Interviewer: The target is a thioesterase domain-containing protein from Lactobacillaceae: MNLLEELNIKIEHSTSQKTIISLKVSDVIKQPYGFVHGGINAVLAETAASIAANCVAPDGQIAIGASVNTNHLTPVSYGVLKAIAHPIHIGGSLQVWQVEIFQFPLHKLSSTSVVTTVFHAAPK

The starting minibinder is: NEEEEVLEKFESMSLEELAKIFGNEEKSRALAEYAERNGLLEALMFFVDYFWERQDEYEDSQQ

Designer: All structures and binding effects here are computed rather than measured, and may be mistaken.

Interviewer: Does R29W/M45E push the binder's affinity up or down?

Designer: Far down, in the prediction. In the starting binder, our working design, Arg29 hydrogen-bonds to target Ser77 and rests against Tyr78, while Met45 covers target Val80 and Phe104. The variant has no reliable placement. Burying a charge on that greasy patch could be costly, though either mutation may be responsible.

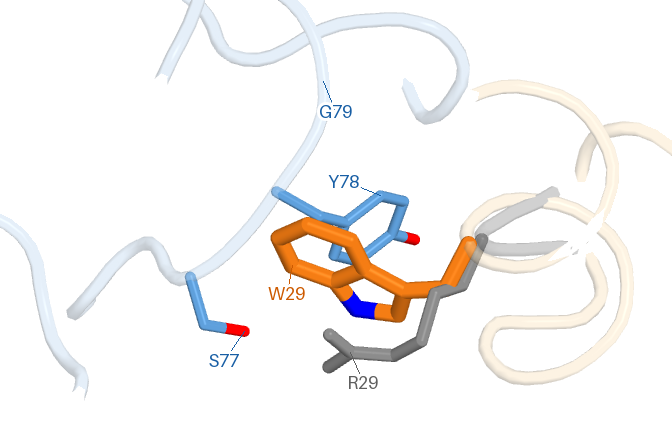
R29W overlaid on the earlier pose, with the old side chain gray, the new one orange, and target Ser77, Tyr78 and Gly79 blue. Only one of the repeated predictions is pictured each time, with dashes for its possible hydrogen bonds; the text counts only contacts that most of the models share.

Interviewer: Would E25F/W52I bind better or worse than the working design?

Designer: Much worse, as modelled. Binder Glu25 makes a backbone hydrogen bond with target Tyr78. Binder Trp52 lies against target Phe104, Leu106 and His107 and hydrogen-bonds to the Pro105 backbone. The new pose is uncertain, but isoleucine offers neither tryptophan's broad ring nor its side-chain donor.

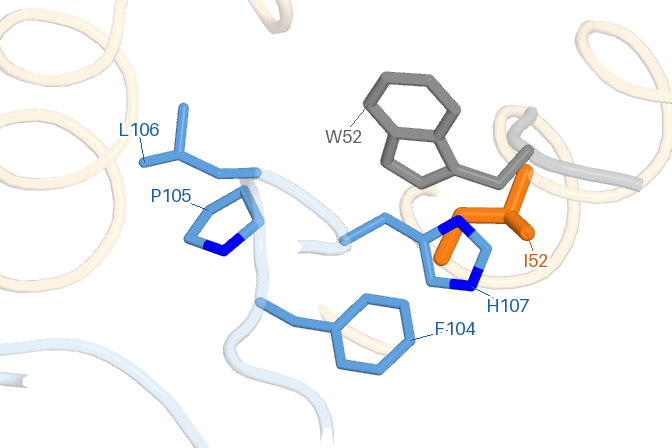
W52I overlaid on the earlier pose, beside target Phe104 through His107.

Interviewer: Does S28F/R29M make the binder stick better?

Designer: No, predicted binding stays roughly level, so neither mutation is kept. Binder Phe28 gives up serine's hydrogen bond to target Tyr78 but spreads across Tyr78, Gly79, Val80, Phe104 and Pro105. Binder Met29 loses the bond to target Ser77 and reaches Lys24 and Gly79 as the pose shifts. Added packing may offset the lost bonds.

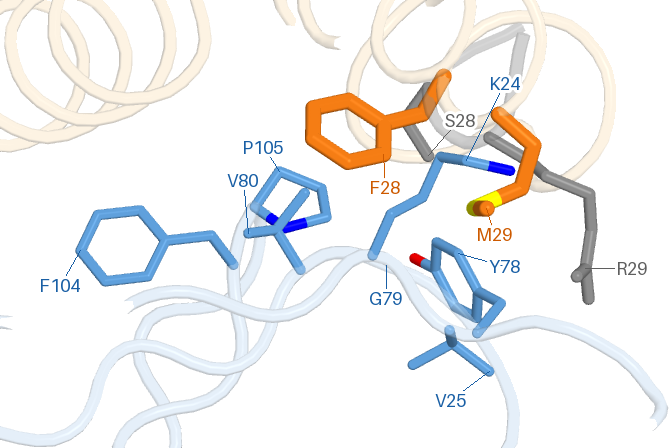
S28F/R29M with the old binder overlaid on the new pose, near target Lys24, Tyr78, Phe104 and Pro105.

Interviewer: Were the binder to carry E25M/M45V, how would it fare?

Designer: Likely worse. Binder Met25 still touches target Tyr78 but lacks the backbone hydrogen bond, while Val45 still meets target Val80 and Phe104. Binder Asp49 gains contact with target Phe104, but binder Trp52 loses that contact and its bond to target Pro105, suggesting a disturbed fit.

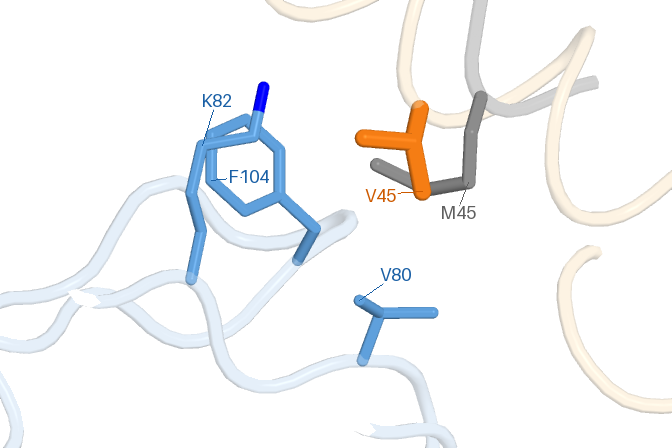
M45V beside target Val80, Lys82 and Phe104.

Interviewer: Would A32G/E42L make the binder better?

Designer: Probably not; it looks far worse, with no dependable pose. Binder Ala32 normally sits against target Pro105, and Glu42 forms a salt bridge with target Lys10. Glycine removes the methyl group and may loosen the helix, while leucine cannot pair with a charge.

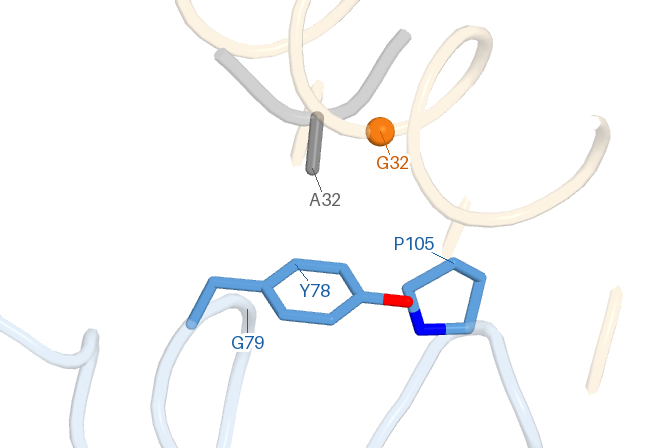
A32G beside target Tyr78, Gly79 and Pro105.

Interviewer: Can you tell me whether G23V/E25Y improves or worsens binding?

Designer: It is predicted to worsen it greatly. Binder Gly23 only grazes target Leu106, and Glu25 meets target Tyr78. Valine might strain the end of the binder's second helix, but without a trustworthy pose that remains a guess.

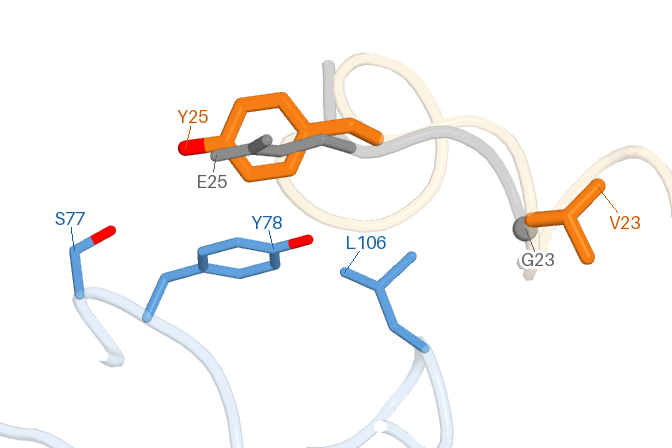
G23V/E25Y overlaid on the earlier pose, near target Ser77, Tyr78 and Leu106.

Interviewer: Which way does S28H/L41F move affinity?

Designer: Sharply down, by the computation. Binder Ser28 bonds to target Tyr78 and touches Pro105, while Leu41 leans on target Lys24 and Val80. No clear pose emerges. Position 28 accepts phenylalanine alongside R29M, so bulk there is an incomplete explanation.

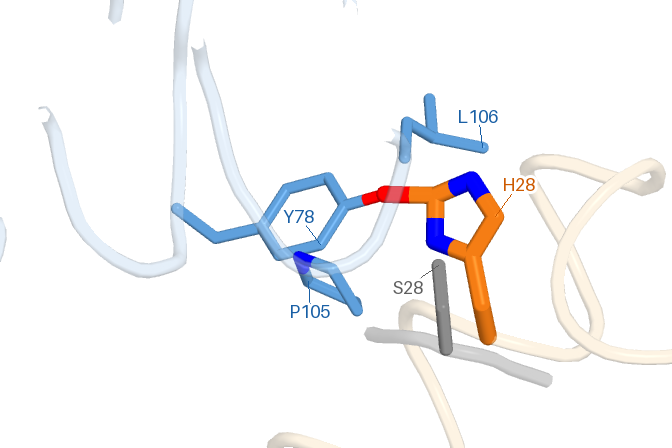
S28H beside target Tyr78, Pro105 and Leu106.

Interviewer: Would F22W/R29W bind better or worse?

Designer: Far worse is the prediction, again with uncertain placement. Binder Phe22 just brushes target Pro105 and Leu106, and Arg29 bonds to target Ser77. Both variants containing Trp29 fare badly, which casts suspicion on it without isolating it.

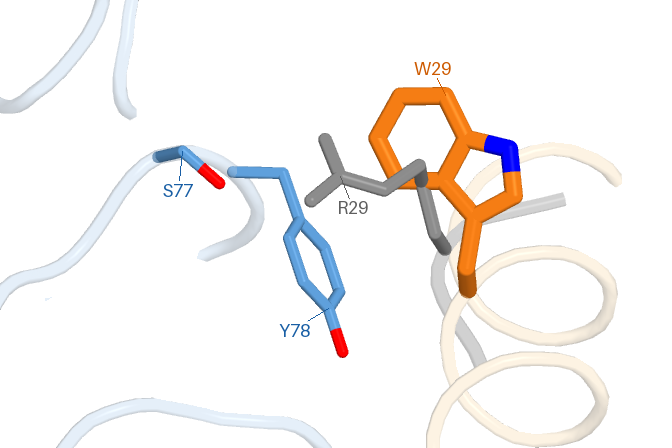
R29W beside target Ser77 and Tyr78.

Interviewer: Does L15D/D56A help the binder stick?

Designer: Yes, predicted binding improves, and this becomes the working design. Neither position, in the binder's second and fourth helices, holds a steady target contact before or after. Alanine favors helices more than aspartate does, but the contacts don't explain the gain.

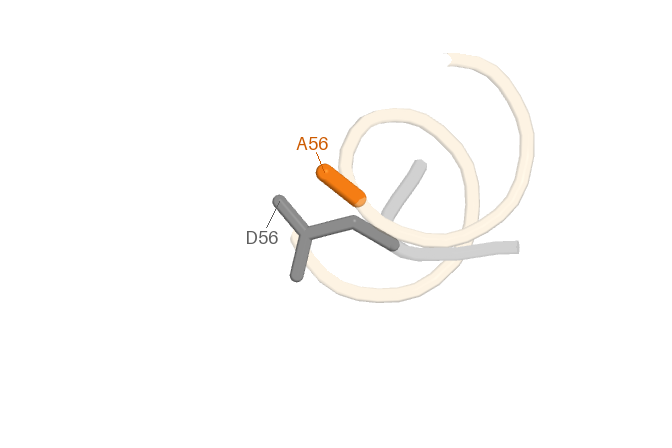
D56A, with no target residue close enough to draw.

Interviewer: How would the binder fare with R37K/Y50D?

Designer: Likely better, so both mutations carry forward. The third helix keeps a positive charge, and the fourth swaps an aromatic ring for an acid. Neither site steadily touches the target in either form, leaving the cause unclear.

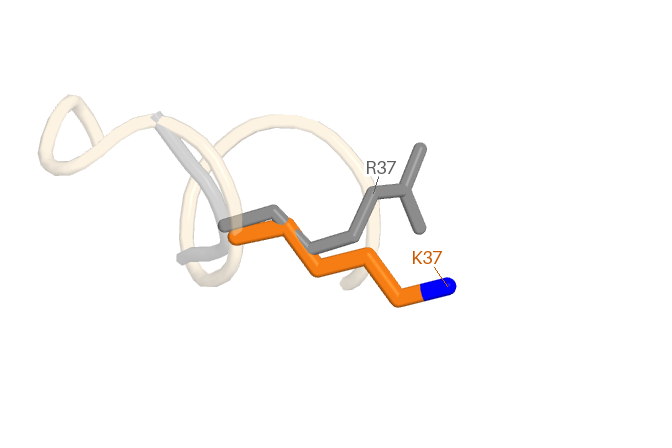
R37K, with no target residue within drawing range.

Interviewer: Would N24H/E25D make it better?

Designer: Probably not; the prediction is far worse. Binder loop position 24 skims target Leu106 either way. Binder Asp25 keeps the backbone bond to target Tyr78 and adds another hydrogen bond, but stops packing against it, and binder Phe22 loses its contact with target Pro105. Lost packing may outweigh the extra bond.

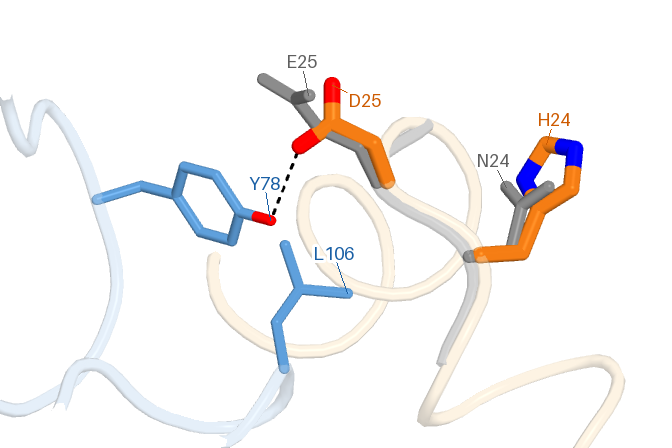
N24H/E25D beside target Tyr78 and Leu106.

Interviewer: Does A32I/V48S improve or worsen binding?

Designer: It worsens modelled binding considerably. Binder Ile32 retains target Pro105 and adds Gly79. Binder Val48 covers target Phe104 and Pro105, whereas serine reaches only Pro105. A small polar group probably suits that hydrophobic surface poorly, though crowding at position 32 could contribute.

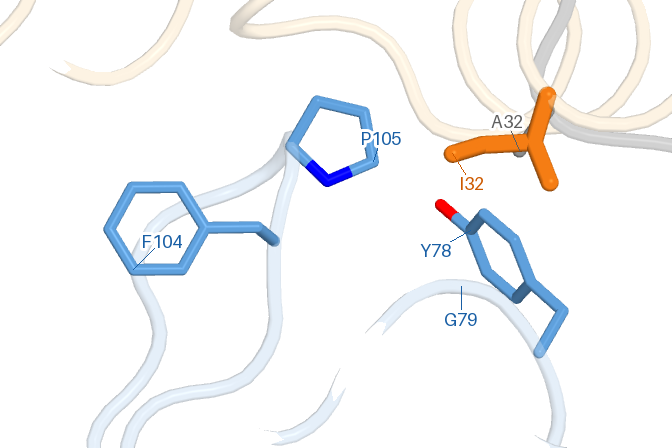
A32I among target Tyr78, Gly79, Phe104 and Pro105.

Interviewer: Does E36Y/E42Y send affinity up or down?

Designer: A long way down, as predicted, and the pose is unresolved. Binder Glu36 has no steady contact in this working design, but Glu42 pairs with target Lys10. Tyrosine cannot replace that salt bridge, which may be part of the cost.

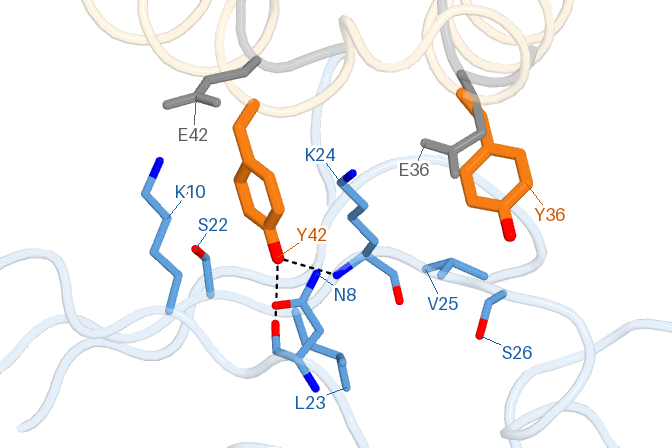
E36Y/E42Y near target Asn8, Lys10 and Lys24.

Interviewer: Would E25Y/E42Q bind better or worse?

Designer: Worse, in the model. Binder Tyr25 touches target Tyr78 but loses the backbone bond and the Leu106 contact. Binder Gln42 reduces the salt bridge with target Lys10 to a hydrogen bond. Renewed contact between binder Glu36 and target Lys24 apparently doesn't compensate.

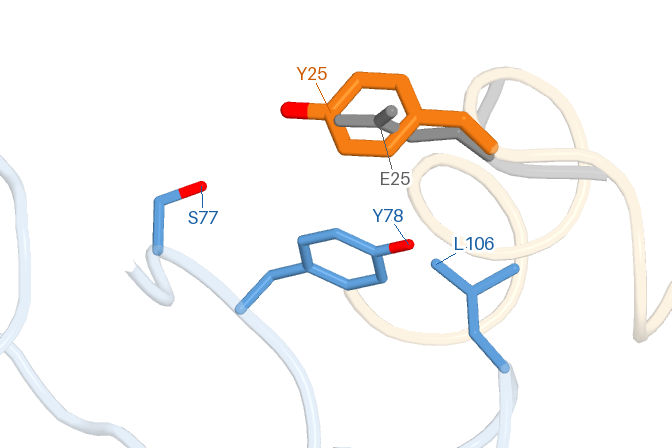
E25Y beside target Ser77, Tyr78 and Leu106.

Interviewer: Does E2L/A43L make it stick better?

Designer: Yes, computed binding improves, and both join the working design. These sites in the binder's first and fourth helices have no lasting target contact before or after. The leucines might stabilize the fold, but the interface offers no explanation.

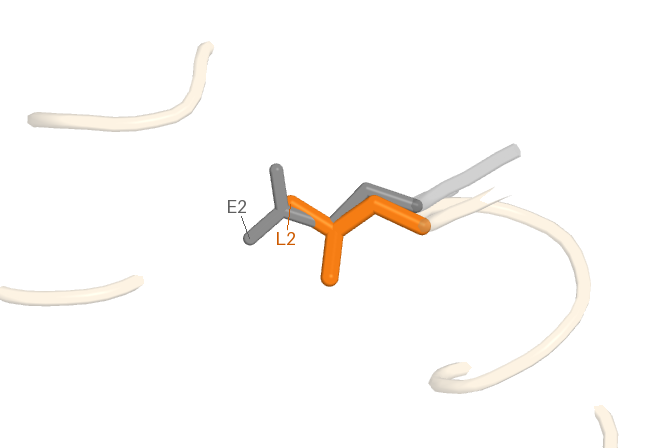
E2L, with no target residue near enough to show.

Interviewer: How would a binder carrying F22M/M45L fare?

Designer: Likely much worse. Binder Phe22 rests on target Pro105, which methionine only grazes. Binder Leu45 keeps target Val80 but loses Phe104. Both mutations thin the hydrophobic contact, so either could account for the drop.

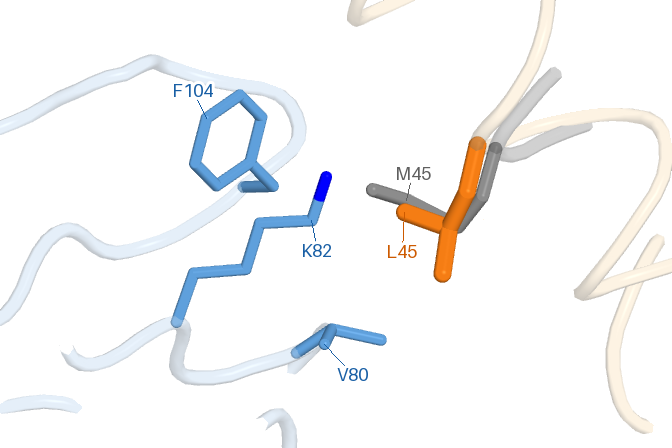
M45L beside target Val80, Lys82 and Phe104.

Interviewer: Would L7K/E36D make the binder better?

Designer: Probably, yes, and both are kept. Binder position 7, in the first helix, has no steady target contact either way. Binder Asp36 preserves glutamate's packing and salt bridge with target Lys24 on a shorter side chain, so the contacts leave the predicted gain unexplained.

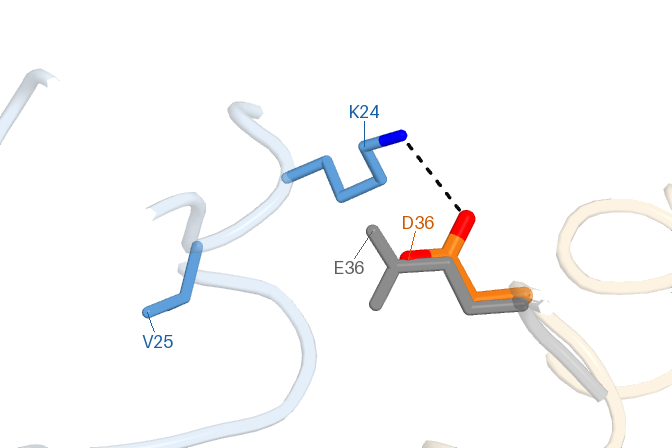
E36D beside target Lys24 and Val25.

Interviewer: Which design ranks best overall?

Designer: The one combining L15D/D56A, R37K/Y50D, E2L/A43L and L7K/E36D. It is predicted to be far better than the start, with a confidently modelled interface: NLEEEVKEKFESMSDEELAKIFGNEEKSRALAEYADKNGLLELLMFFVDDFWERQAEYEDSQQ

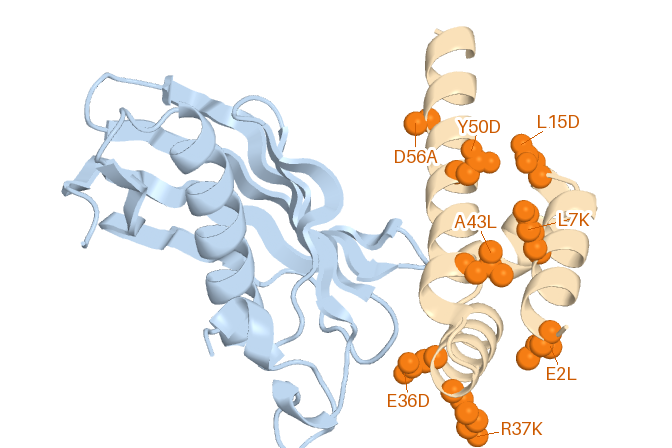
The final complex, with the target pale blue, the binder pale orange, and side chains that differ from the start as orange spheres.

Interviewer: What does this target want from a binder?

Designer: The predictions favor hydrophobic cover for target Val80 and the stretch from Phe104 to His107. The binder's fourth helix supplies Leu41, Met45, Val48 and Trp52, whose ring also hydrogen-bonds to the target backbone. Aromatic Phe22 and small Ala32 on the binder add contact with target Pro105.

Polar partners surround that patch. Binder Glu25, Ser28 and Arg29 engage target Ser77 and Tyr78, although phenylalanine and methionine together at 28 and 29 do about as well. Acids at binder positions 36, 42 and 49 pair with target Lys24, Lys10 and Lys82, respectively, though Asp49 also sits near the like charge of target Glu12.

Because the mutations come in pairs, individual blame is tentative. Still, the predictions disfavor variants that replace binder Phe22, Glu25, Ala32, Met45 or Trp52, make position 48 polar, neutralize Glu42, or put tryptophan at 29. They favor preserving the interface chemistry while varying positions away from it.